# Designing a minibinder against a bacterial four-helix bundle protein

Target: MDILQEKAYAFALRIVRLSEYLNNEKKEFILSKKILDSGTNIGLLIEEGKQGENRPDFVQKYSVANKEAFKSNFLLRLLRDSKKVTRTQSASLLTDCEELQKLLITSLKTARKNE

Starting binder: MKSKEELKKMTLAELKKYLREMMDKLDEYKDKAEEVIEYLKELKKIVDKHAKEDPQKYALAKYMVNELIEALRHEVKKKKEEEQ

The two are predicted to dock like this:
């Protein structure tokens, strides 16, 4: 498993647990569902891209994974600014999310350069 | 902050409330993050013991103590990078 897959899975697990916290301790069900969906889709799409049979399928899946990572960033900032999580709580999550965004962008640049 | 003996006597409901209160005050701990991390490690031992015996029941408490530690470790790392 490469570094991108490992980090995406770790992030997804953190997001699953964040969703549980939002539901149970903050009674935030709507934004919880949205972040759960976007945050877990990153790793799912990376897995699908690795199983793809050609480069266009790989690029397509990683492009959508990158969109999910940007959506996750937006939702984490919204949770922070709406006071569902503190700035300190969200900072580590945002760092992880931004690292995934950078890794996906790098992977896409490499794949597109070789087209 | 509660003593080790007080922590050992807490019910799950009391423990979750305490952890939630600490989560809500996390921004206040930034200036003494290393000290609070050491306190949380002791709390983590208590929570992990319970979670070992009843993993499903204590999963959320385990998450909360781990996230408190992670959030503060992130602040310590960030501060060291700024002081380079």
């Amino acid at each position: 498993m490469d570094i991108l897959q490992e980090k995406a899975y770790a992030f997804a697990l953190r997001i699953v647990r964040l969703s549980e916290y939002l539901n149970n301790e903050k009674k935030e069900f709507i934004l919880s569902k949205k972040i759960l969906d976007s945050g877990t889709n990153i790793g799912l799409l990376i897995e699908e891209g690795k199983q793809g049979e050609n480069r266009p399928d790989f690029v397509q899946k990683y492009s959508v994974a990158n969109k999910e990572a940007f959506k996750s960033n937006f939702l984490l900032r919204l949770l922070r600014d709406s006071k569902k999580v503190t700035r300190t709580q969200s900072a580590s999550l945002l760092t992880d999310c931004e690292e995934l965004q950078k890794l996906l962008i790098t992977s896409l640049k490499t794949a597109r350069k070789n087209e | 902050m509660k003593s080790k003996e007080e922590l050992k006597k807490m019910t799950l409901a009391e423990l979750k409330k305490y952890l939630r209160e600490m989560m809500d005050k996390l921004d206040e701990y930034k200036d003494k993050a290393e000290e609070v991390i050491e306190y949380l490690k002791e709390l983590k031992k208590i929570v992990d013991k319970h979670a070992k015996e009843d993993p499903q029941k204590y999963a959320l408490a385990k998450y909360m103590v781990n996230e408190l530690i992670e959030a503060l470790r992130h602040e310590v790392k960030k501060k060291k990078e700024e002081e380079q």

All structures and outcomes here come from computation, not from experiment.

## Mutant 1: Asp27Pro

Problem: The starting binder is the first reference, the design to beat. What does Asp27Pro do in its helix 2?

Solution: Predicted binding is about the same, so the reference stays. Asp27 hydrogen-bonds to the target's Thr88, including its backbone, whereas proline rests against Thr86 and Thr88. This packing may offset the lost bonds, along with new contacts from binder Tyr63 to target Leu18 and binder Glu70 to target Ser92.

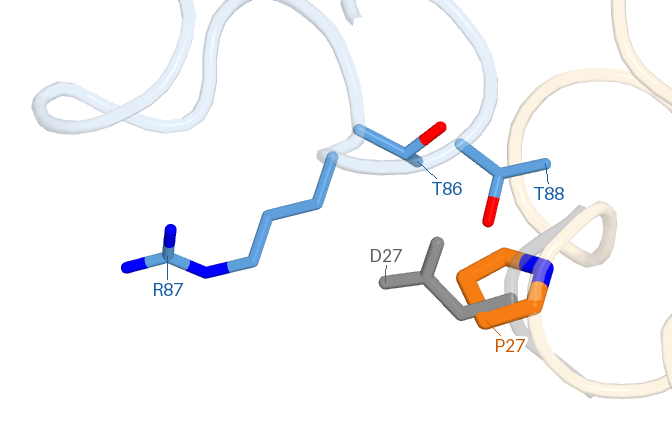
Asp27Pro near Thr86, Arg87 and Thr88, with the old side chain gray, the new one orange and target residues blue. These views use one predicted model apiece and draw its polar contacts as dashes; the text counts only contacts that most of the models share.

## Mutant 2: Glu53Asp

Problem: Does shortening an acidic side chain in binder helix 3, Glu53Asp, matter?

Solution: Predicted binding is essentially unchanged, and Glu53 stays. Neither residue makes lasting contact with the target.

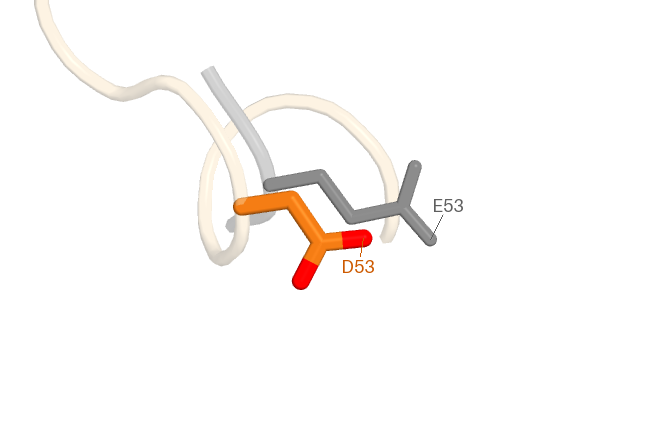
Glu53Asp, with no target residue close enough to draw.

## Mutant 3: Leu26Lys

Problem: What follows when Leu26Lys adds a charge to binder helix 2?

Solution: Predicted binding is much weaker. Leu26 lies against the target's Thr88 and Gln89, while the lysine mutant has no reliable placement. Partly burying a charge there is probably costly.

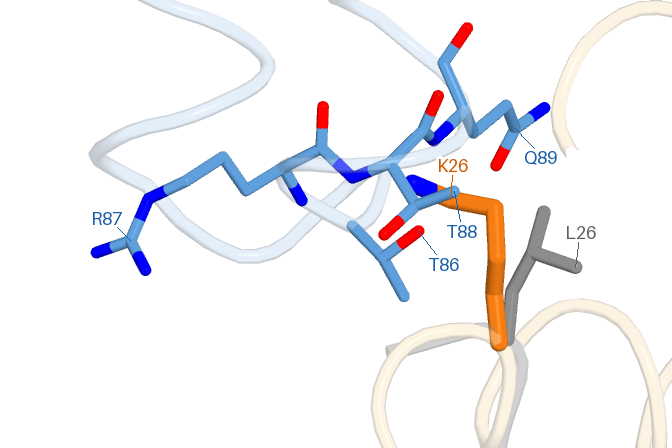
Leu26Lys overlaid on the earlier pose, near target Thr86, Arg87, Thr88 and Gln89.

## Mutant 4: Met64Arg

Problem: How does Met64Arg fare in binder helix 4?

Solution: It makes predicted binding far weaker. Met64 packs against the target's Tyr21 and Glu25. Arginine could in principle pair with that glutamate, but no dependable complex emerges, suggesting that the site suits a nonpolar residue.

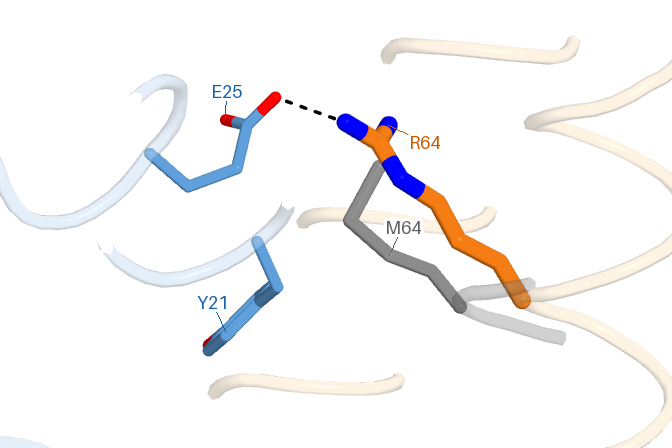
Met64Arg near target Tyr21 and Glu25.

## Mutant 5: Glu67Phe

Problem: What happens when Glu67Phe puts an aromatic ring on binder helix 4?

Solution: Predicted binding becomes much weaker. Glu67 forms a salt bridge with the target's Arg14, which phenylalanine cannot do. The mutant's position is uncertain, so both lost charge and added bulk are possible causes.

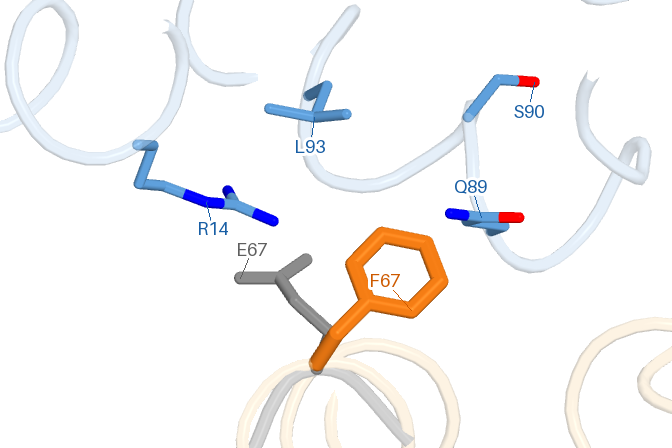
Glu67Phe overlaid on the earlier pose, near target Arg14, Gln89, Ser90 and Leu93.

## Mutant 6: His74Gln

Problem: What is the effect of His74Gln, further along binder helix 4?

Solution: Far weaker binding is predicted. His74 sits against the target's Ala91, Ser92 and Thr95, and hydrogen-bonds to Thr95. Glutamine can also form hydrogen bonds, yet yields no convincing complex, so the ring's shape may matter.

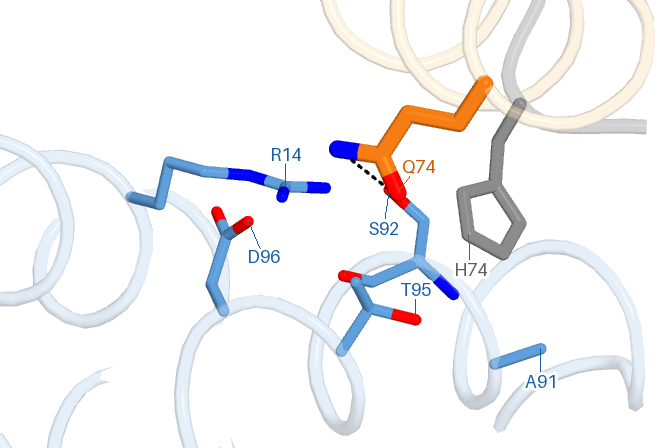
His74Gln near target Arg14, Ala91, Ser92, Thr95 and Asp96.

## Mutant 7: Leu26Ile

Problem: How does the binder respond to Leu26Ile, an exchange of isomers?

Solution: Predicted binding is weaker, so leucine stays. Isoleucine keeps the contact with the target's Thr88 but trades Gln89 for Thr86. Branching closer to the backbone seems to fit this surface less well.

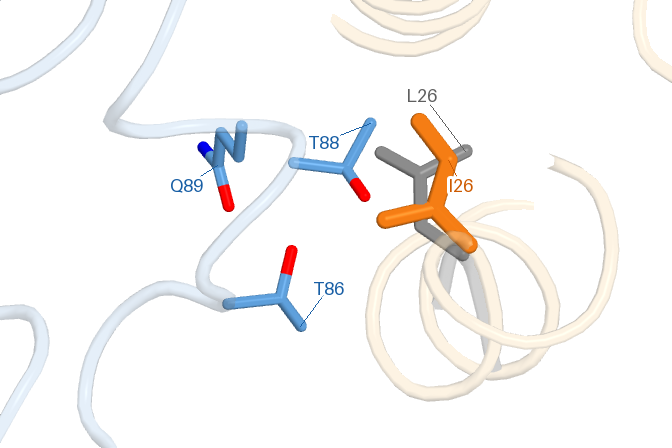
Leu26Ile near target Thr86, Thr88 and Gln89.

## Mutant 8: Glu70Ile

Problem: What comes of Glu70Ile, which removes a charge from binder helix 4?

Solution: Predicted binding is stronger, and this mutant becomes the reference. Glu70 hydrogen-bonds to the target's Ser92, whereas isoleucine only grazes Ser92 and Arg14. Meanwhile, binder Asp27 gains a hydrogen bond to the backbone of target Arg87. The benefit may therefore be indirect, through a better seating of helix 2.

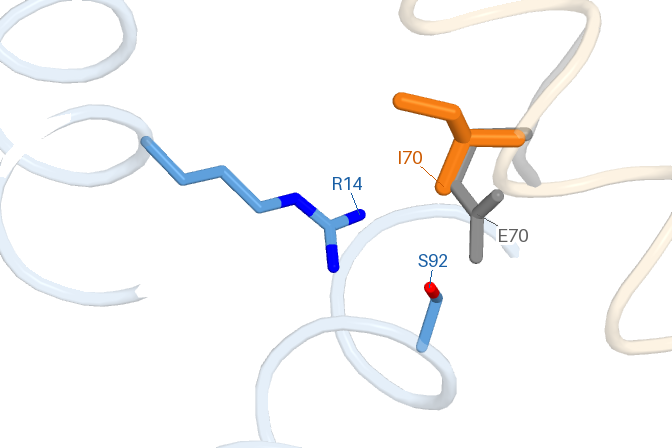
Glu70Ile near target Arg14 and Ser92.

## Mutant 9: Met64Ile

Problem: With Ile70 in place, what does the binder mutation Met64Ile do?

Solution: Predicted binding is much stronger, and the reference now carries both Ile64 and Ile70. Methionine packs against the target's Tyr21 and Glu25, but isoleucine merely brushes Tyr21. Binder Arg20 also stops packing against Glu25, though their salt bridge survives. These losses do not explain the gain; the less flexible isoleucine may let neighboring residues settle better.

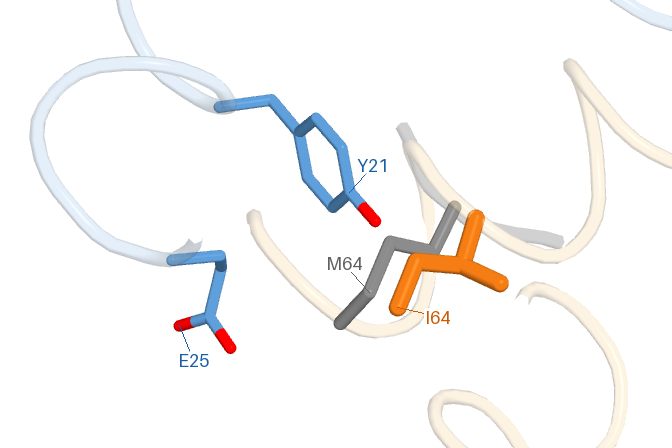
Met64Ile near target Tyr21 and Glu25.

## Mutant 10: Leu26Gln

Problem: How does Leu26Gln, polar but uncharged, fare in binder helix 2?

Solution: Predicted binding turns far weaker. In the current reference, Leu26 spans the target's Thr86, Thr88 and Gln89; with glutamine, the binder cannot be placed reliably. Alongside the lysine result, this suggests that polarity is unwelcome here even without charge.

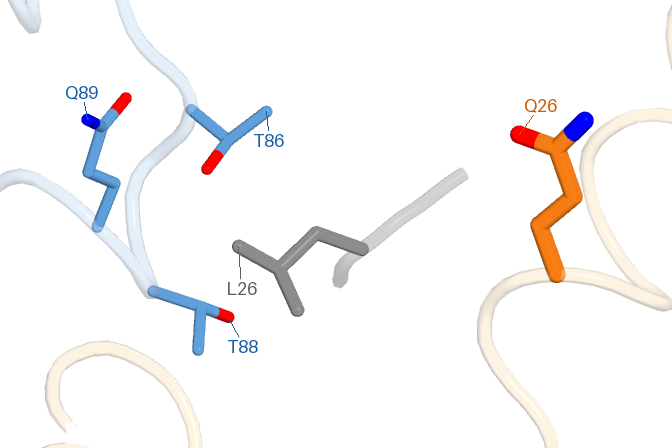
Leu26Gln overlaid on the earlier pose, near target Thr86, Thr88 and Gln89.

## Mutant 11: Tyr63Leu

Problem: What does Tyr63Leu, an aliphatic replacement in binder helix 4, change?

Solution: The result is much weaker predicted binding. Tyr63 lies across the target's Arg17, Leu18 and Tyr21 and hydrogen-bonds to Gln89. Leucine reaches only Arg17 and Glu20, and binder Glu67 loses its own bond to Gln89. New packing by binder Arg20, Met23 and Leu60 apparently cannot compensate.

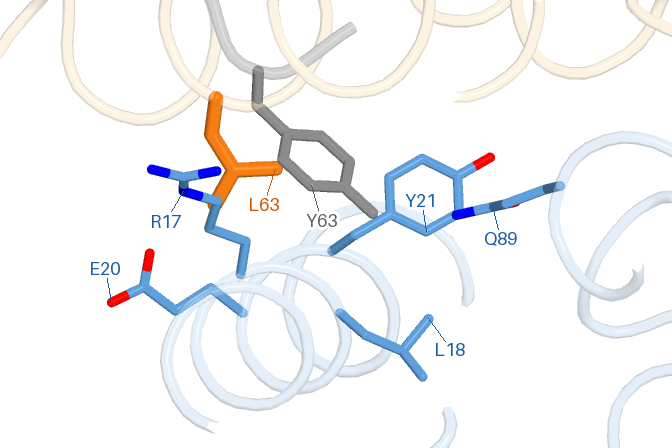
Tyr63Leu near target Arg17, Leu18, Glu20, Tyr21 and Gln89.

## Mutant 12: Leu72Gln

Problem: What happens with Leu72Gln, also in binder helix 4?

Solution: Predicted binding is far weaker. Leu72 has no persistent target contact, and glutamine just skims the target's Thr88. Despite some new packing elsewhere, binder Asp27 loses its backbone bond to Arg87, Lys30 leaves Thr88, and Tyr63 leaves Leu18. Leucine may help hold the binder's helices in position.

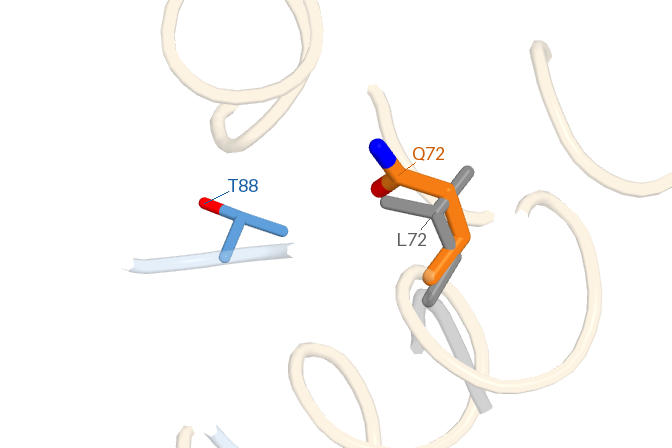
Leu72Gln near target Thr88.

## Mutant 13: Asp27Ile

Problem: How does Asp27Ile in binder helix 2 compare with the reference?

Solution: Its predicted binding is much weaker. Asp27 hydrogen-bonds to the backbones of the target's Arg87 and Thr88 and to the Thr88 side chain, while isoleucine makes no stable contact. Binder Met23 now meets Thr86 and Thr88, but binder Asp24 loses its salt bridge to Lys26, Leu26 leaves Gln89, and Lys30 leaves Thr88. Proline, tolerated in the starting binder, offered packing in place of the bonds; isoleucine seems to offer neither.

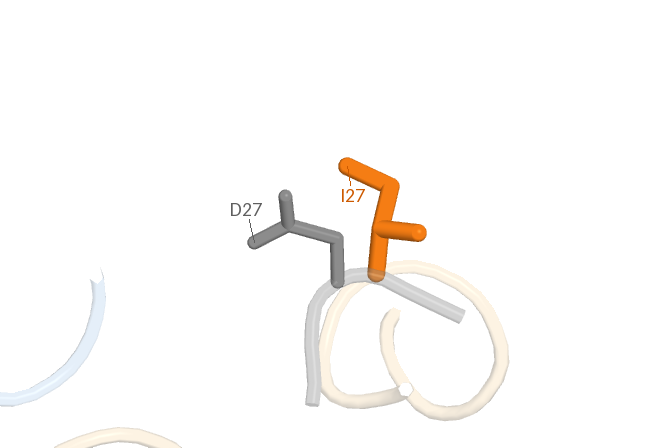
Asp27Ile with the old binder overlaid on the new pose and no target residue close enough to draw.

## Mutant 14: Tyr63Phe

Problem: What is the effect of removing a single hydroxyl from the binder with Tyr63Phe?

Solution: Much weaker binding is predicted. The ring still covers the target's Arg17, Leu18 and Tyr21, and nearby residues add packing, but both position 63 and binder Glu67 lose their hydrogen bonds to Gln89. Leucine loses the same bonds, which points to the hydroxyl as an organizer of this polar network.

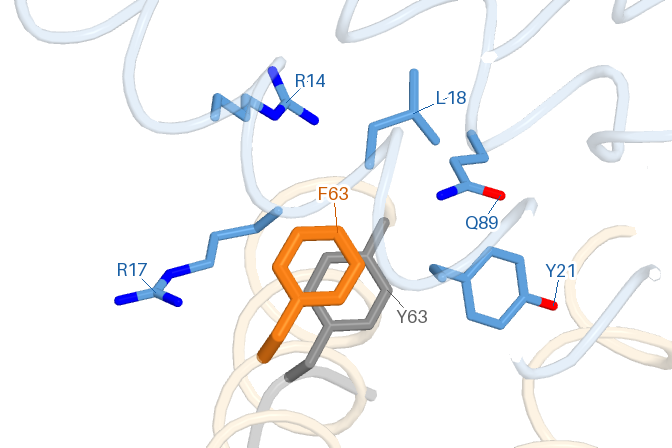
Tyr63Phe near target Arg14, Arg17, Leu18, Tyr21 and Gln89.

## Mutant 15: Ala71Ile

Problem: What follows when Ala71Ile enlarges a side chain on binder helix 4?

Solution: Predicted binding becomes far weaker. Alanine nestles against the target's Thr88, whereas isoleucine meets Ser92. Binder His74 gains hydrogen bonds to Ser92 and Asp96, but binder Asp27 loses its backbone bonds to Arg87 and Thr88, and Asp24 its salt bridge to Lys26. The extra bulk probably pushes the binder out of register.

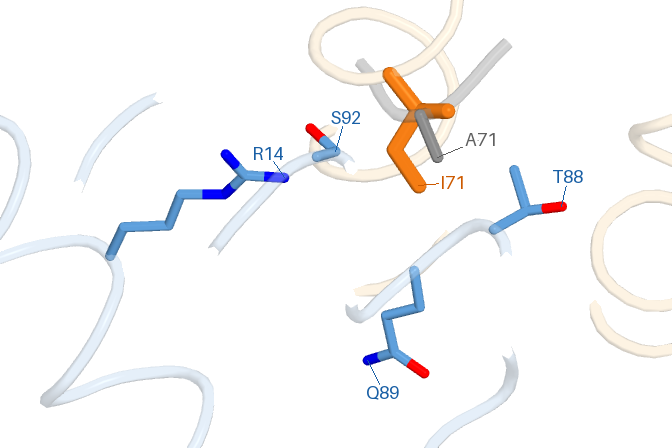
Ala71Ile near target Arg14, Thr88, Gln89 and Ser92.

## Mutant 16: Leu26His

Problem: What does a polar ring do in binder helix 2, as in Leu26His?

Solution: It leaves predicted binding much weaker. Leucine's fit against the target's Thr86, Thr88 and Gln89 gives way to an uncertain arrangement. Every substitution tried here suggests a need for both leucine's nonpolar character and its shape.

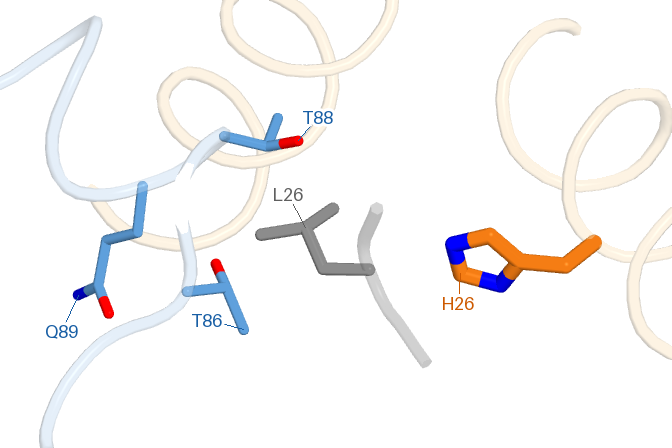
Leu26His overlaid on the earlier pose, near target Thr86, Thr88 and Gln89.

## Mutant 17: Ile64Val

Problem: How does trimming one carbon from the binder with Ile64Val turn out?

Solution: Predicted binding is far weaker, so Ile64 stays. Valine packs against the target's Tyr21, which isoleucine scarcely touches, so the contacts do not account for the result.

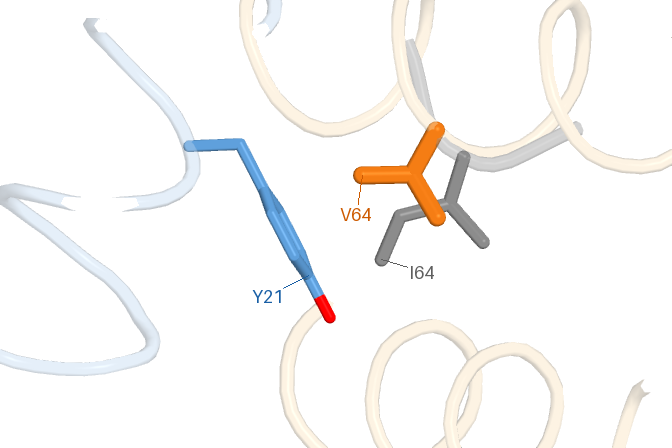
Ile64Val near target Tyr21.

## What the target wants

The best design is mutant 9, which carries Met64Ile and Glu70Ile and has much stronger predicted binding than the starting binder, with a confidently modelled interface.

Final binder: MKSKEELKKMTLAELKKYLREMMDKLDEYKDKAEEVIEYLKELKKIVDKHAKEDPQKYALAKYIVNELIIALRHEVKKKKEEEQ

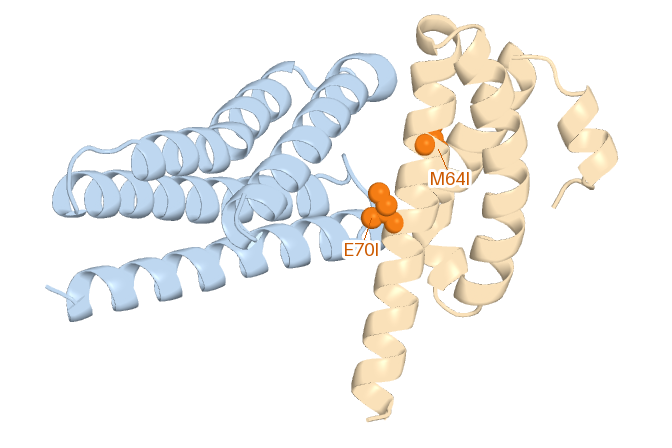
The final complex, with the target pale blue, the binder pale orange and the changed side chains as orange spheres.

Around the target's Thr86 to Gln89, the predictions favor a binder with nonpolar Leu26 for packing, Asp27 for hydrogen bonds to exposed backbone, and a small Ala71 against Thr88. They also favor Tyr63, with its ring on the target's Arg17, Leu18 and Tyr21 and its hydroxyl on Gln89; acidic Glu67, linking Arg14 and Gln89; and the His74 ring at Ala91, Ser92 and Thr95. Salt bridges from binder Arg20 and Asp24 to target Glu25 and Lys26 persist, though neither binder residue is tested.

Binder Ile64, Ile70 and Leu72 are favored despite little or no target contact, so more contact is not automatically better. The predictions argue against polar residues at binder positions 26 and 72, arginine or valine at 64, bulk at 71, and changes that break the hydrogen bonds to the target's Gln89.